Scientist: The target is a cupin from Alphaproteobacteria.

Target sequence: MSTKLDKKTSDLAAERKIASHKILLENDEMIVTHWVFKPGEQTGWHLHEMDYMPIQLSEGKLMFEFPDGSTNEIDYVPRTASIIKAPLEHNAINTSNMDVIALEIEFKK

Starting nanobody, numbered sequentially: QVQLVESGGGLVQAGGSLRLSCAASGFSLSRSPVYWYRQAPGKEREWVAAIIGKDNRTEYADSVKGRFTISRDNAKNTVYLQMNSLKPEDTAVYYCYVFRARDYWGQGTQVTVSA

Backbone model:
């Protein structure tokens, strides 16, 4: 059972606590947000209307949930970046036993 | 300007029912996930329910399953929380919440359930 949530983290995830986040920069071109997820914390279900770039700053794991019930788990490797196209509705949950830290850059144009 | 406004709170006896509304202006709720949270005096804000996706999939905290129902009326740009079989422990300020690039919280509506 290599990738399943352990019991304690599963209980924490059920509380649906929103991870700490702060907008670092916002201008006409982008929004940059810093996220810190304690174990079990999550973004909450949300709709991305803008293409965006997540940048992984820590180790750990995020599990993504999608409206159709599917999931996708990503191991975090520091200094990893990607581009994700809108629209996207999902929730991201820290399923690891350590803090997960990310930047998210959303592109307005 | 984006705004969420809750209404429908009040005083009700245990066993009674209330229907809360969360009306949005400045954006459409039809495709946005919408949450209800609540906060009792001296306690942390806790999750209650969510409505997700265009097919309106619903999720509930264990403490309210079977008693509360979240729903959405796209024509009125409004999300509802039907609360049945109310208990004194349901007493709290109820907030609707949406995240779209940033947090949007309503101002809250007070629900008080008397014994």
């Amino acid at each position: 059972m290599s990738t399943k949530l352990d019991k304690k983290t599963s209980d924490l995830a059920a509380e649906r606590k929103i991870a700490s986040h702060k907008i670092l920069l916002e201008n006409d071109e982008m929004i940059v947000t810093h996220w810190v997820f304690k174990p079990g914390e999550q973004t909450g279900w949300h709709l991305h209307e803008m293409d965006y770039m997540p940048i992984q700053l820590s180790e750990g794991k995020l599990m993504f949930e999608f409206p159709d019930g599917s999931t996708n788990e990503i191991d975090y490797v520091p200094r990893t970046a990607s581009i994700i196209k809108a629209p996207l509705e999902h929730n991201a949950i820290n399923t690891s036993n350590m803090d997960v830290i990310a930047l998210e850059i959303e592109f307005k144009k | 300007q984006v705004q969420l406004v809750e209404s429908g709170g009040g005083l009700v006896q245990a066993g009674g029912s209330l229907r809360l509304s969360c009306a949005a202006s400045g954006f459409s709720l039809s495709r946005s996930p919408v949450y209800w949270y609540r906060q009792a005096p001296g306690k942390e804000r806790e999750w209650v329910a969510a409505i997700i996706g265009k097919d309106n999939r619903t999720e509930y905290a264990d403490s309210v399953k079977g008693r509360f129902t979240i729903s959405r009326d796209n024509a009125k740009n409004t999300v509802y929380l039907q609360m049945n079989s109310l208990k004194p422990e349901d007493t709290a300020v109820y907030y609707c919440y949406v995240f779209r690039a940033r947090d949007y919280w309503g101002q809250g509506t007070q629900v008080t359930v008397s014994a």

All structures and binding effects here come from prediction, not measurement.

Does the binder mutant Y35S/G53F/D103H at least match the starting template?

Colleague: No, it is predicted to fall far short, with no reliable pose. In the template, binder Tyr35 packs on target Gly44 and Trp45, the Gly53 backbone hydrogen-bonds to target Glu89, and Asp103 bonds to target His21. Disturbing any of these could be responsible.

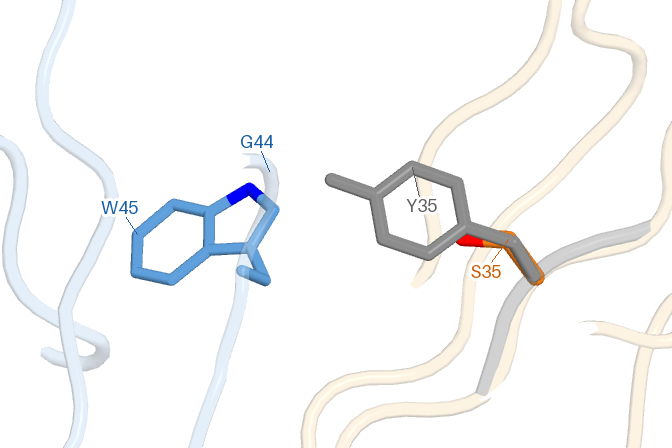
Y35S overlaid on the template pose near target Gly44 and Trp45, with the old side chain gray, the new one orange and target residues blue. Throughout, dashed lines are the polar contacts of just the one model drawn; some don't hold up in repeat predictions, and the text doesn't count them.

Scientist: Is I52L/R57W/R100V expected to strengthen binding?

Colleague: No, it is predicted to weaken it greatly, and no dependable pose emerges. Binder Ile52 packs on target Trp45, Arg57 bonds to the backbone of target Pro67, and Arg100 pairs with target Glu49. Hydrophobic replacements are unlikely to supply either arginine's interaction, though the effects cannot be separated.

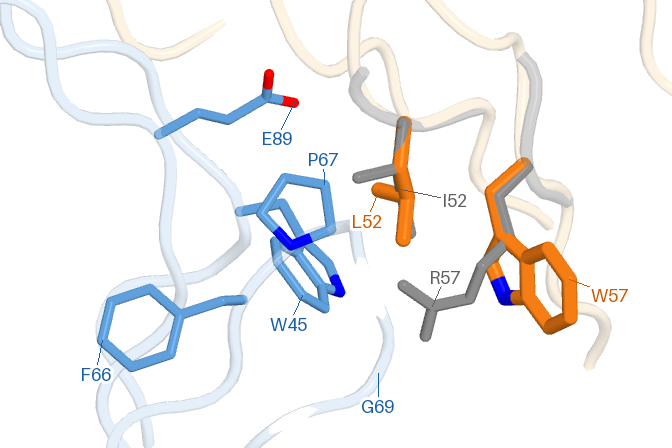
I52L and R57W overlaid on the template pose near target Trp45 and Pro67.

Scientist: How does S28T/R31G/D55T compare with the template?

Colleague: It outperforms it in predicted affinity and becomes the template. In CDR1, binder position 28 still makes no steady contact, and 31 still only grazes the target. In CDR2, Thr55 now packs on target Pro67, as does binder Lys54, whose backbone also bonds to target Glu89. Uncharged threonine may suit the proline ring better than aspartate, but the credit belongs to the set.

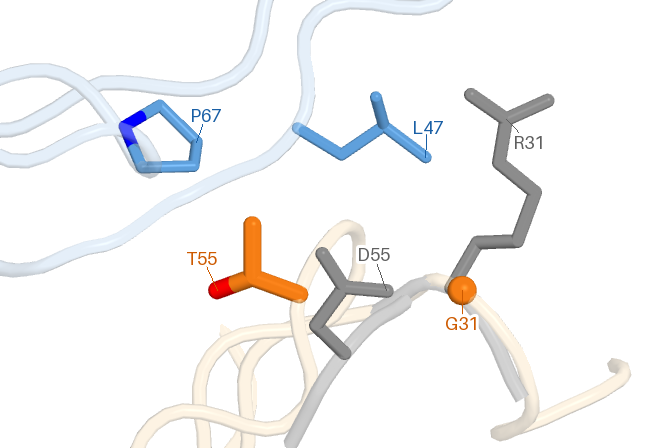
R31G and D55T with target Leu47 and Pro67.

Scientist: Does R102E hold up against this template?

Colleague: No, predicted binding is far worse, without a credible pose. Arg102, in the binder's CDR3, lies against target Ile23 and forms a salt bridge with target Glu26. Glutamate presumably turns that attraction into repulsion.

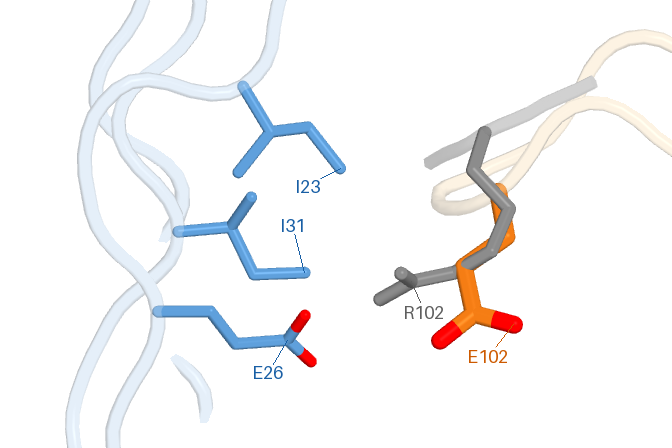
R102E overlaid on the template pose near target Ile23 and Glu26.

Scientist: Is P33A likely to help?

Colleague: No, it is expected to weaken binding sharply. Pro33, in the binder's CDR1, packs on target Trp45, His46 and Glu89, whereas alanine keeps only Trp45. Binder Ile52 and Lys54 also leave target Pro67, and Lys54 loses its bond to target Glu89. The ring may help seat the neighboring loop too.

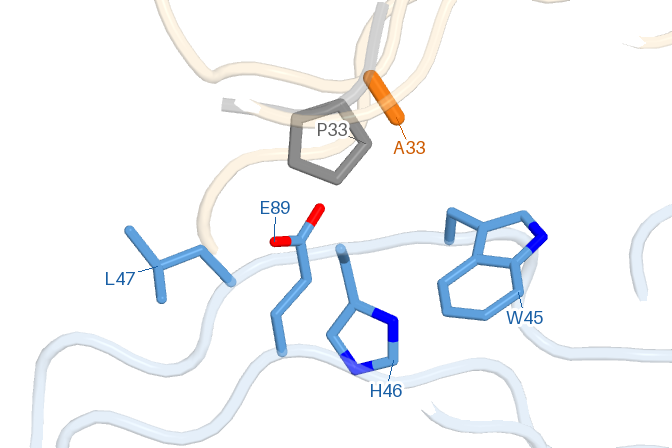
P33A with target Trp45, His46 and Glu89.

Scientist: Where does I52H/T55I/A101M stand?

Colleague: Below the template in predicted affinity. Binder His52 keeps target Trp45 and gains a bond to Glu89, but both it and binder Lys54 lose target Pro67, which Ile55 still touches. Met101 packs on target Ile31, Glu106 and Lys108, where alanine made only glancing contact. The additions apparently fail to offset the losses, with no single change to blame.

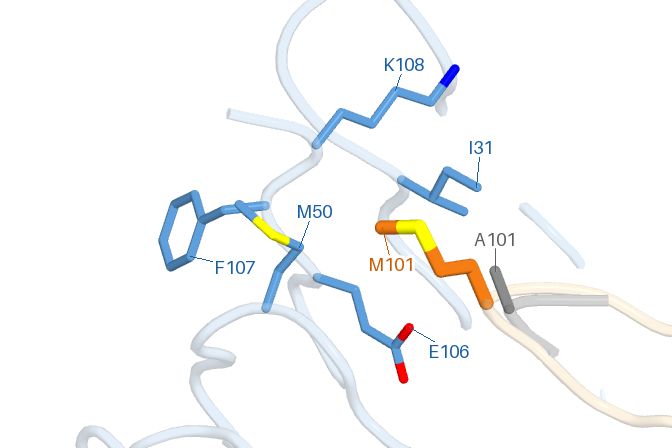
A101M with target Ile31, Glu106 and Lys108.

Scientist: Is Y97L at least as good as the template?

Colleague: No, it is predicted to be far worse and finds no convincing pose. Binder Tyr97 only brushes target Ile18 in this template, so its contacts do not explain the drop. It might support the shape of CDR3.

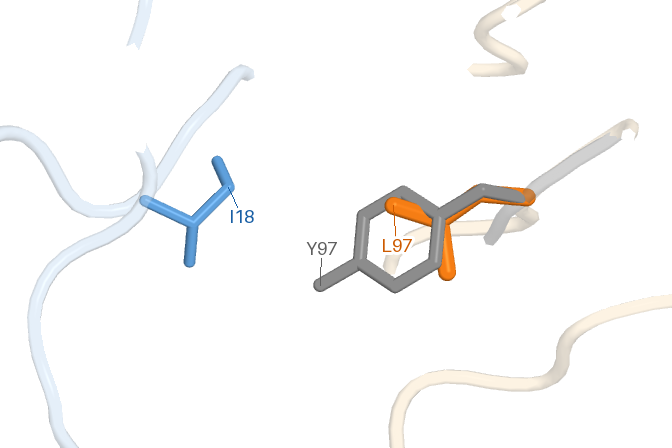
Y97L overlaid on the template pose near target Ile18.

Scientist: Is Y35Q predicted to strengthen binding?

Colleague: Yes, and it becomes the template. Binder Gln35 still packs on target Trp45, but gives up tyrosine's backbone bond there and its contact with Gly44. Framework Tyr37 gains target Ile18, while binder Lys54 and Thr55 lose their target contacts. A slimmer side chain may let the binder settle differently, though the contacts alone do not explain the gain.

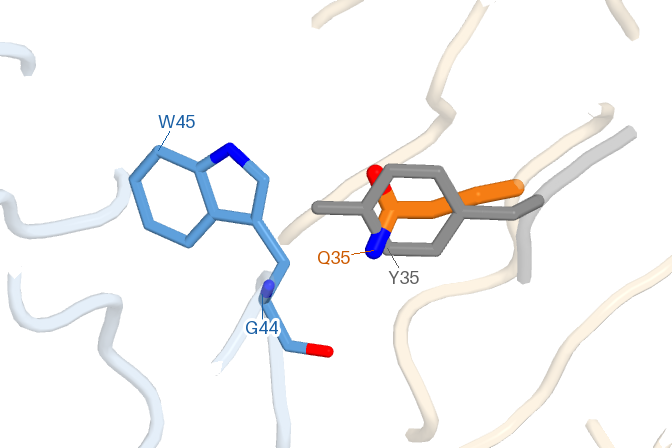
Y35Q with target Gly44 and Trp45.

Scientist: How does R57S compare?

Colleague: It falls far short in predicted affinity. Arg57, in the binder's CDR2, bonds to the backbone of target Pro67, which serine hardly reaches. Binder Gln35 and Glu59 also stop packing on target Trp45. New backbone bonds involving binder Gln35 and Lys54 do not compensate, suggesting that arginine's long reach matters.

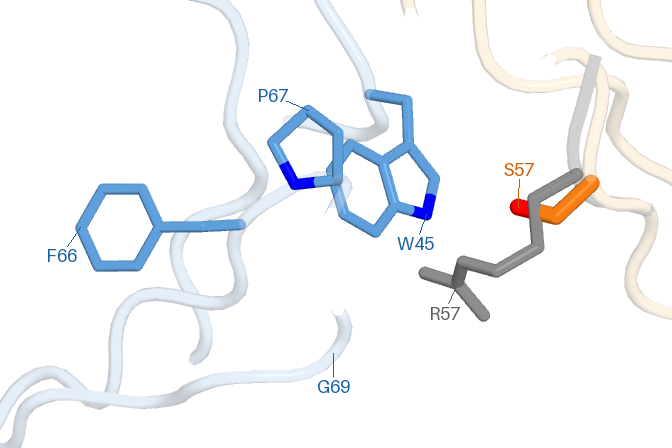
R57S with target Trp45, Phe66 and Pro67.

Scientist: Does F99S match the template or better?

Colleague: No, it is predicted to bind far worse, and in a different pose. Phe99, in the binder's CDR3, packs on target Trp35 and His46, while serine ends up grazing target Ser82, Ile83 and Ile84. The phenyl ring probably anchors the binder against those aromatic residues.

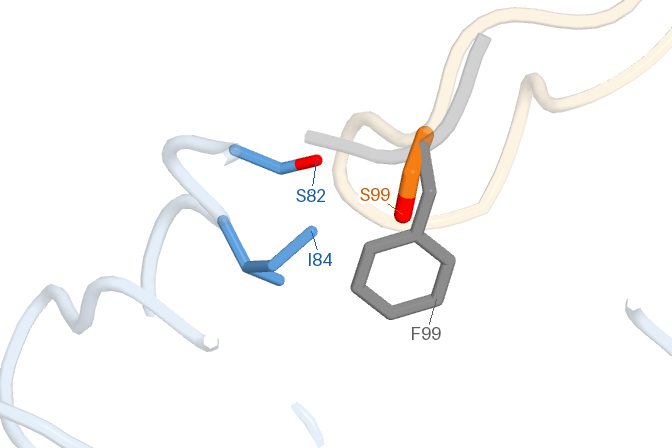
F99S near target Ser82 and Ile84, with the old binder laid onto the new pose.

Scientist: Is G31S/Y97N/R102H expected to tighten binding?

Colleague: No, it is predicted to loosen it greatly, leaving no trustworthy pose. Binder Gly31 is peripheral, but Tyr97 now packs on target Ile18, and a mostly neutral histidine would poorly replace Arg102 opposite target Glu26. Other changes at 97 and 102 are harmful alone, so both are suspects.

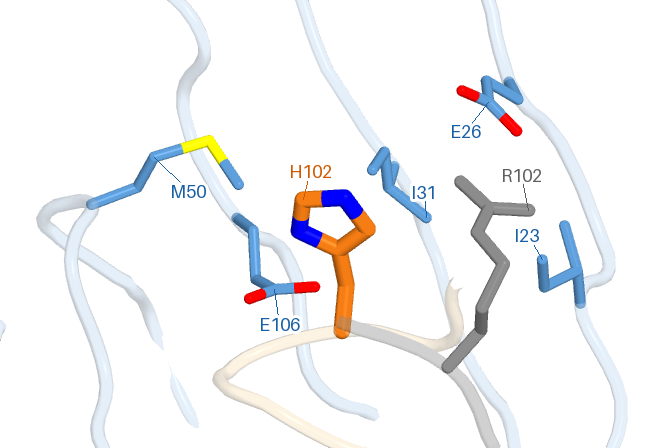
R102H with target Ile23 and Glu26.

Scientist: How does R57E/F99H/R100P fare?

Colleague: Far below the template in predicted affinity, with no settled pose. Binder Glu57 cannot donate arginine's bond to the target backbone, His99 puts a more polar ring where phenylalanine meets target Trp35 and His46, and Pro100 cannot pair with target Glu49. Each could contribute.

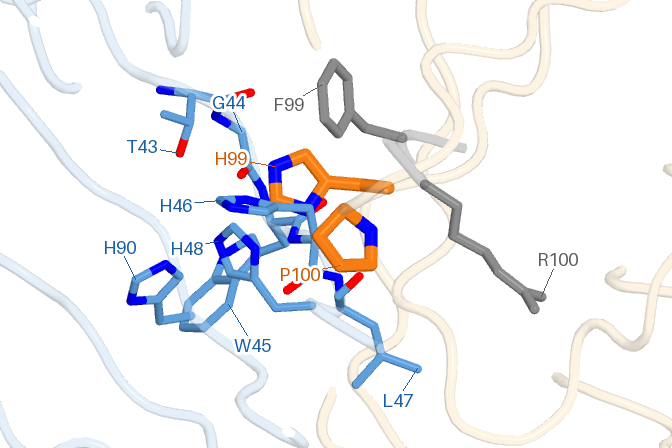
F99H and R100P overlaid on the template pose near target Trp45, His46 and Leu47.

Scientist: Does P33Q reach the template's level?

Colleague: No, it is predicted to fall well below it. Binder Gln33 keeps proline's packing on target Trp45 and His46, and forms hydrogen bonds involving target Trp45, Leu47 and Glu89. Those contacts do not explain the loss. Since alanine also does badly, proline's rigid shape may be what counts.

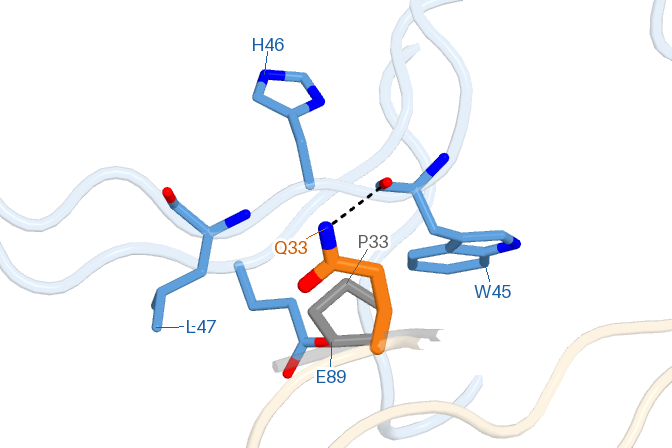
P33Q with target Trp45, His46, Leu47 and Glu89.

Scientist: Is A101N likely to improve predicted affinity?

Colleague: No, it is probably neutral, so the template keeps alanine. Binder Asn101 packs on target Ile31 and Glu106 and bonds to the latter, where alanine scarcely touches. The new bond may merely repay the cost of taking polar groups out of water.

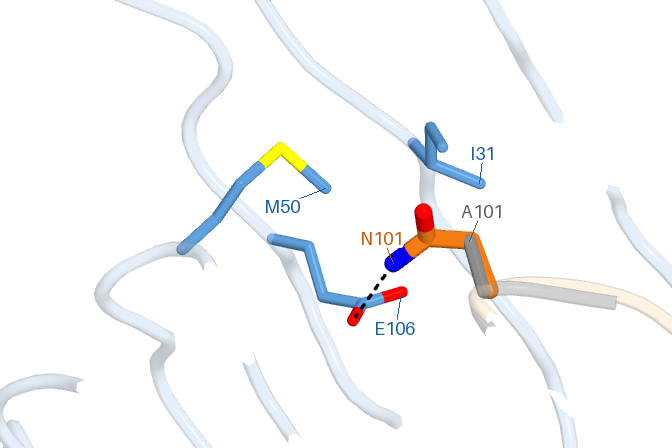
A101N with target Ile31 and Glu106.

Scientist: How does I52V/G53D/F99A compare?

Colleague: Its predicted binding is far weaker, and no reliable pose appears. Binder Val52 shortens a side chain resting on target Trp45, Asp53 brings negative charge near target Glu89, and Ala99 removes the ring that meets target Trp35 and His46. The last two look more disruptive chemically.

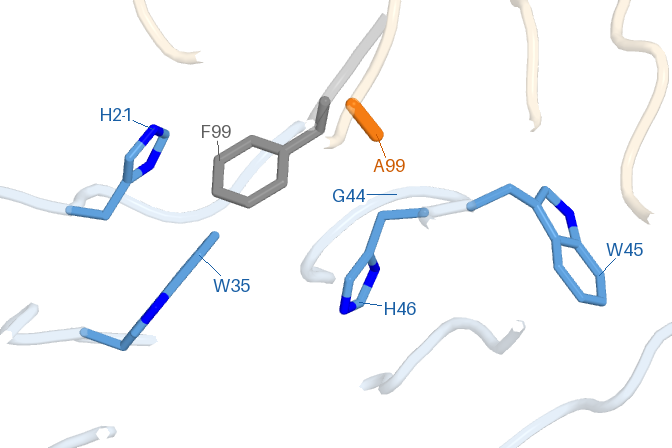
F99A overlaid on the template pose near target Trp35 and His46.

Scientist: Is I52V alone at least as good as the template?

Colleague: Yes, it is predicted to roughly match it, and the template keeps isoleucine. Binder Val52 retains target Trp45 and also touches Pro67, so either branched hydrophobe seems to fit. That points to G53D, F99A or both in the previous mutant.

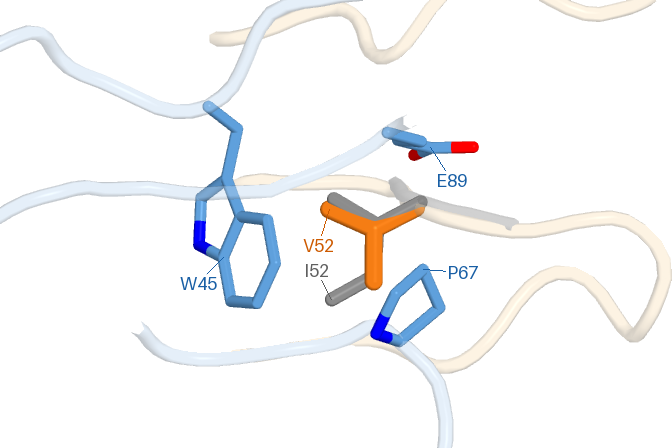
I52V with target Trp45, Pro67 and Glu89.

Scientist: Is P33F/E59I/Y97W predicted to bind more strongly?

Colleague: No, its predicted binding is far weaker, with no believable pose. Larger rings replace binder Pro33, beside target Trp45, and Tyr97, beside target Ile18. Isoleucine relieves binder Glu59's closeness to the like-charged target Glu65, but forfeits its salt bridge to target Arg16 and its bond to Trp45. Crowding and lost polar contacts are both plausible causes.

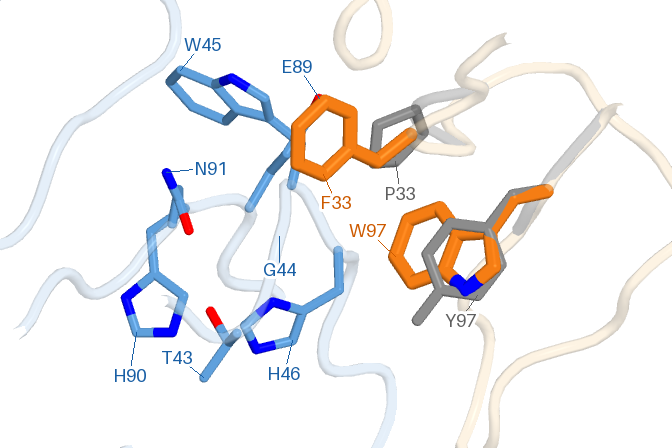
P33F and Y97W overlaid on the template pose near target Trp45, His46 and Glu89.

Scientist: How does L29I/K54A/N56D measure up?

Colleague: It surpasses the template in predicted affinity and replaces it. Binder positions 29 and 56 make no steady contact before or after. Ala54 packs on target Pro67 and bonds through its backbone to Glu89, contacts lysine lacks in the outgoing template. Binder Thr55 also packs on target Pro67 and bonds to its backbone. CDR2 seems to sit closer, though no change is isolated.

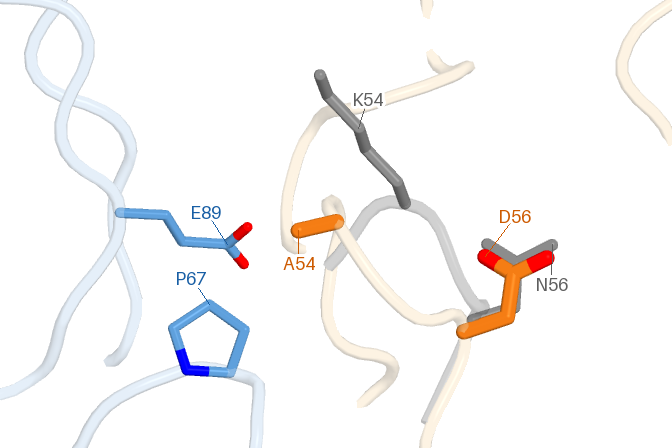
K54A and N56D with target Pro67 and Glu89.

Scientist: Does Q35Y at least equal this template?

Colleague: No, predicted binding is far worse. Binder Gln35 now only skims target Gly44 and Trp45, while tyrosine packs on both and restores the backbone bond. Yet binder Tyr37 loses target Ile18, Thr55 its bond to target Pro67, and Glu59 its packing on target Trp45. The ring may gain local contact at the expense of the wider fit.

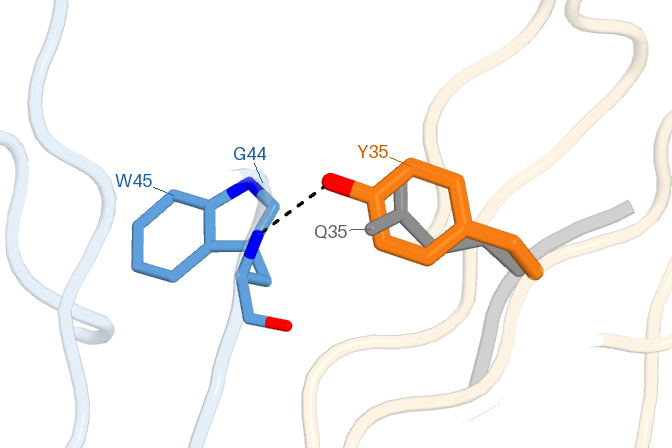
Q35Y with target Gly44 and Trp45.

Scientist: Which design is best overall?

Colleague: The one carrying S28T/L29I/R31G/Y35Q/K54A/D55T/N56D. It is predicted to bind far better than the start, with a confidently modelled interface.

Its sequence: QVQLVESGGGLVQAGGSLRLSCAASGFTISGSPVQWYRQAPGKEREWVAAIIGATDRTEYADSVKGRFTISRDNAKNTVYLQMNSLKPEDTAVYYCYVFRARDYWGQGTQVTVSA

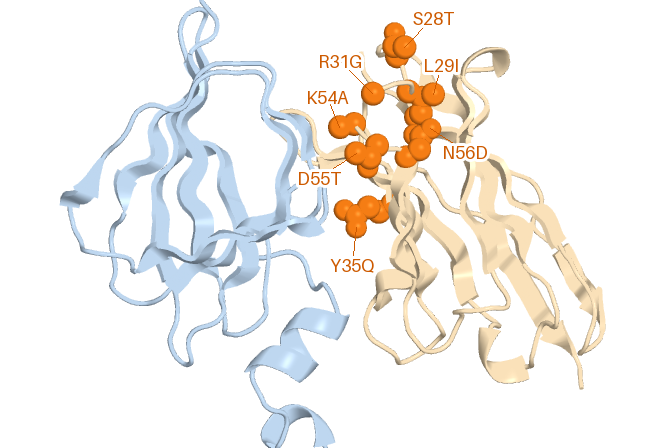
The final complex, with the target pale blue, the binder pale orange and side chains differing from the start as orange spheres.

Scientist: What does this target want from a binder?

Colleague: The predictions favor rings at binder Pro33 and Phe99 against target Trp45, His46 and Trp35, tyrosine at 97 beside target Ile18, and glutamine over tyrosine at 35. In CDR2, they favor isoleucine or valine at 52 and Arg57 reaching the target backbone. Small residues at 53 to 55 appear to suit target Pro67 and Glu89, though that evidence comes from combined changes.

They also favor complementary charge, most clearly binder Arg102 opposite target Glu26. The model further pairs binder Arg100 with target Glu49, Glu59 with target Arg16, Glu44 with target Lys17 and Asp103 with target His21, none tested singly. Avoid reversing the charge at 102, shortening Arg57, replacing the rings at 33, 97 and 99, or assuming that extra local contacts improve predicted binding.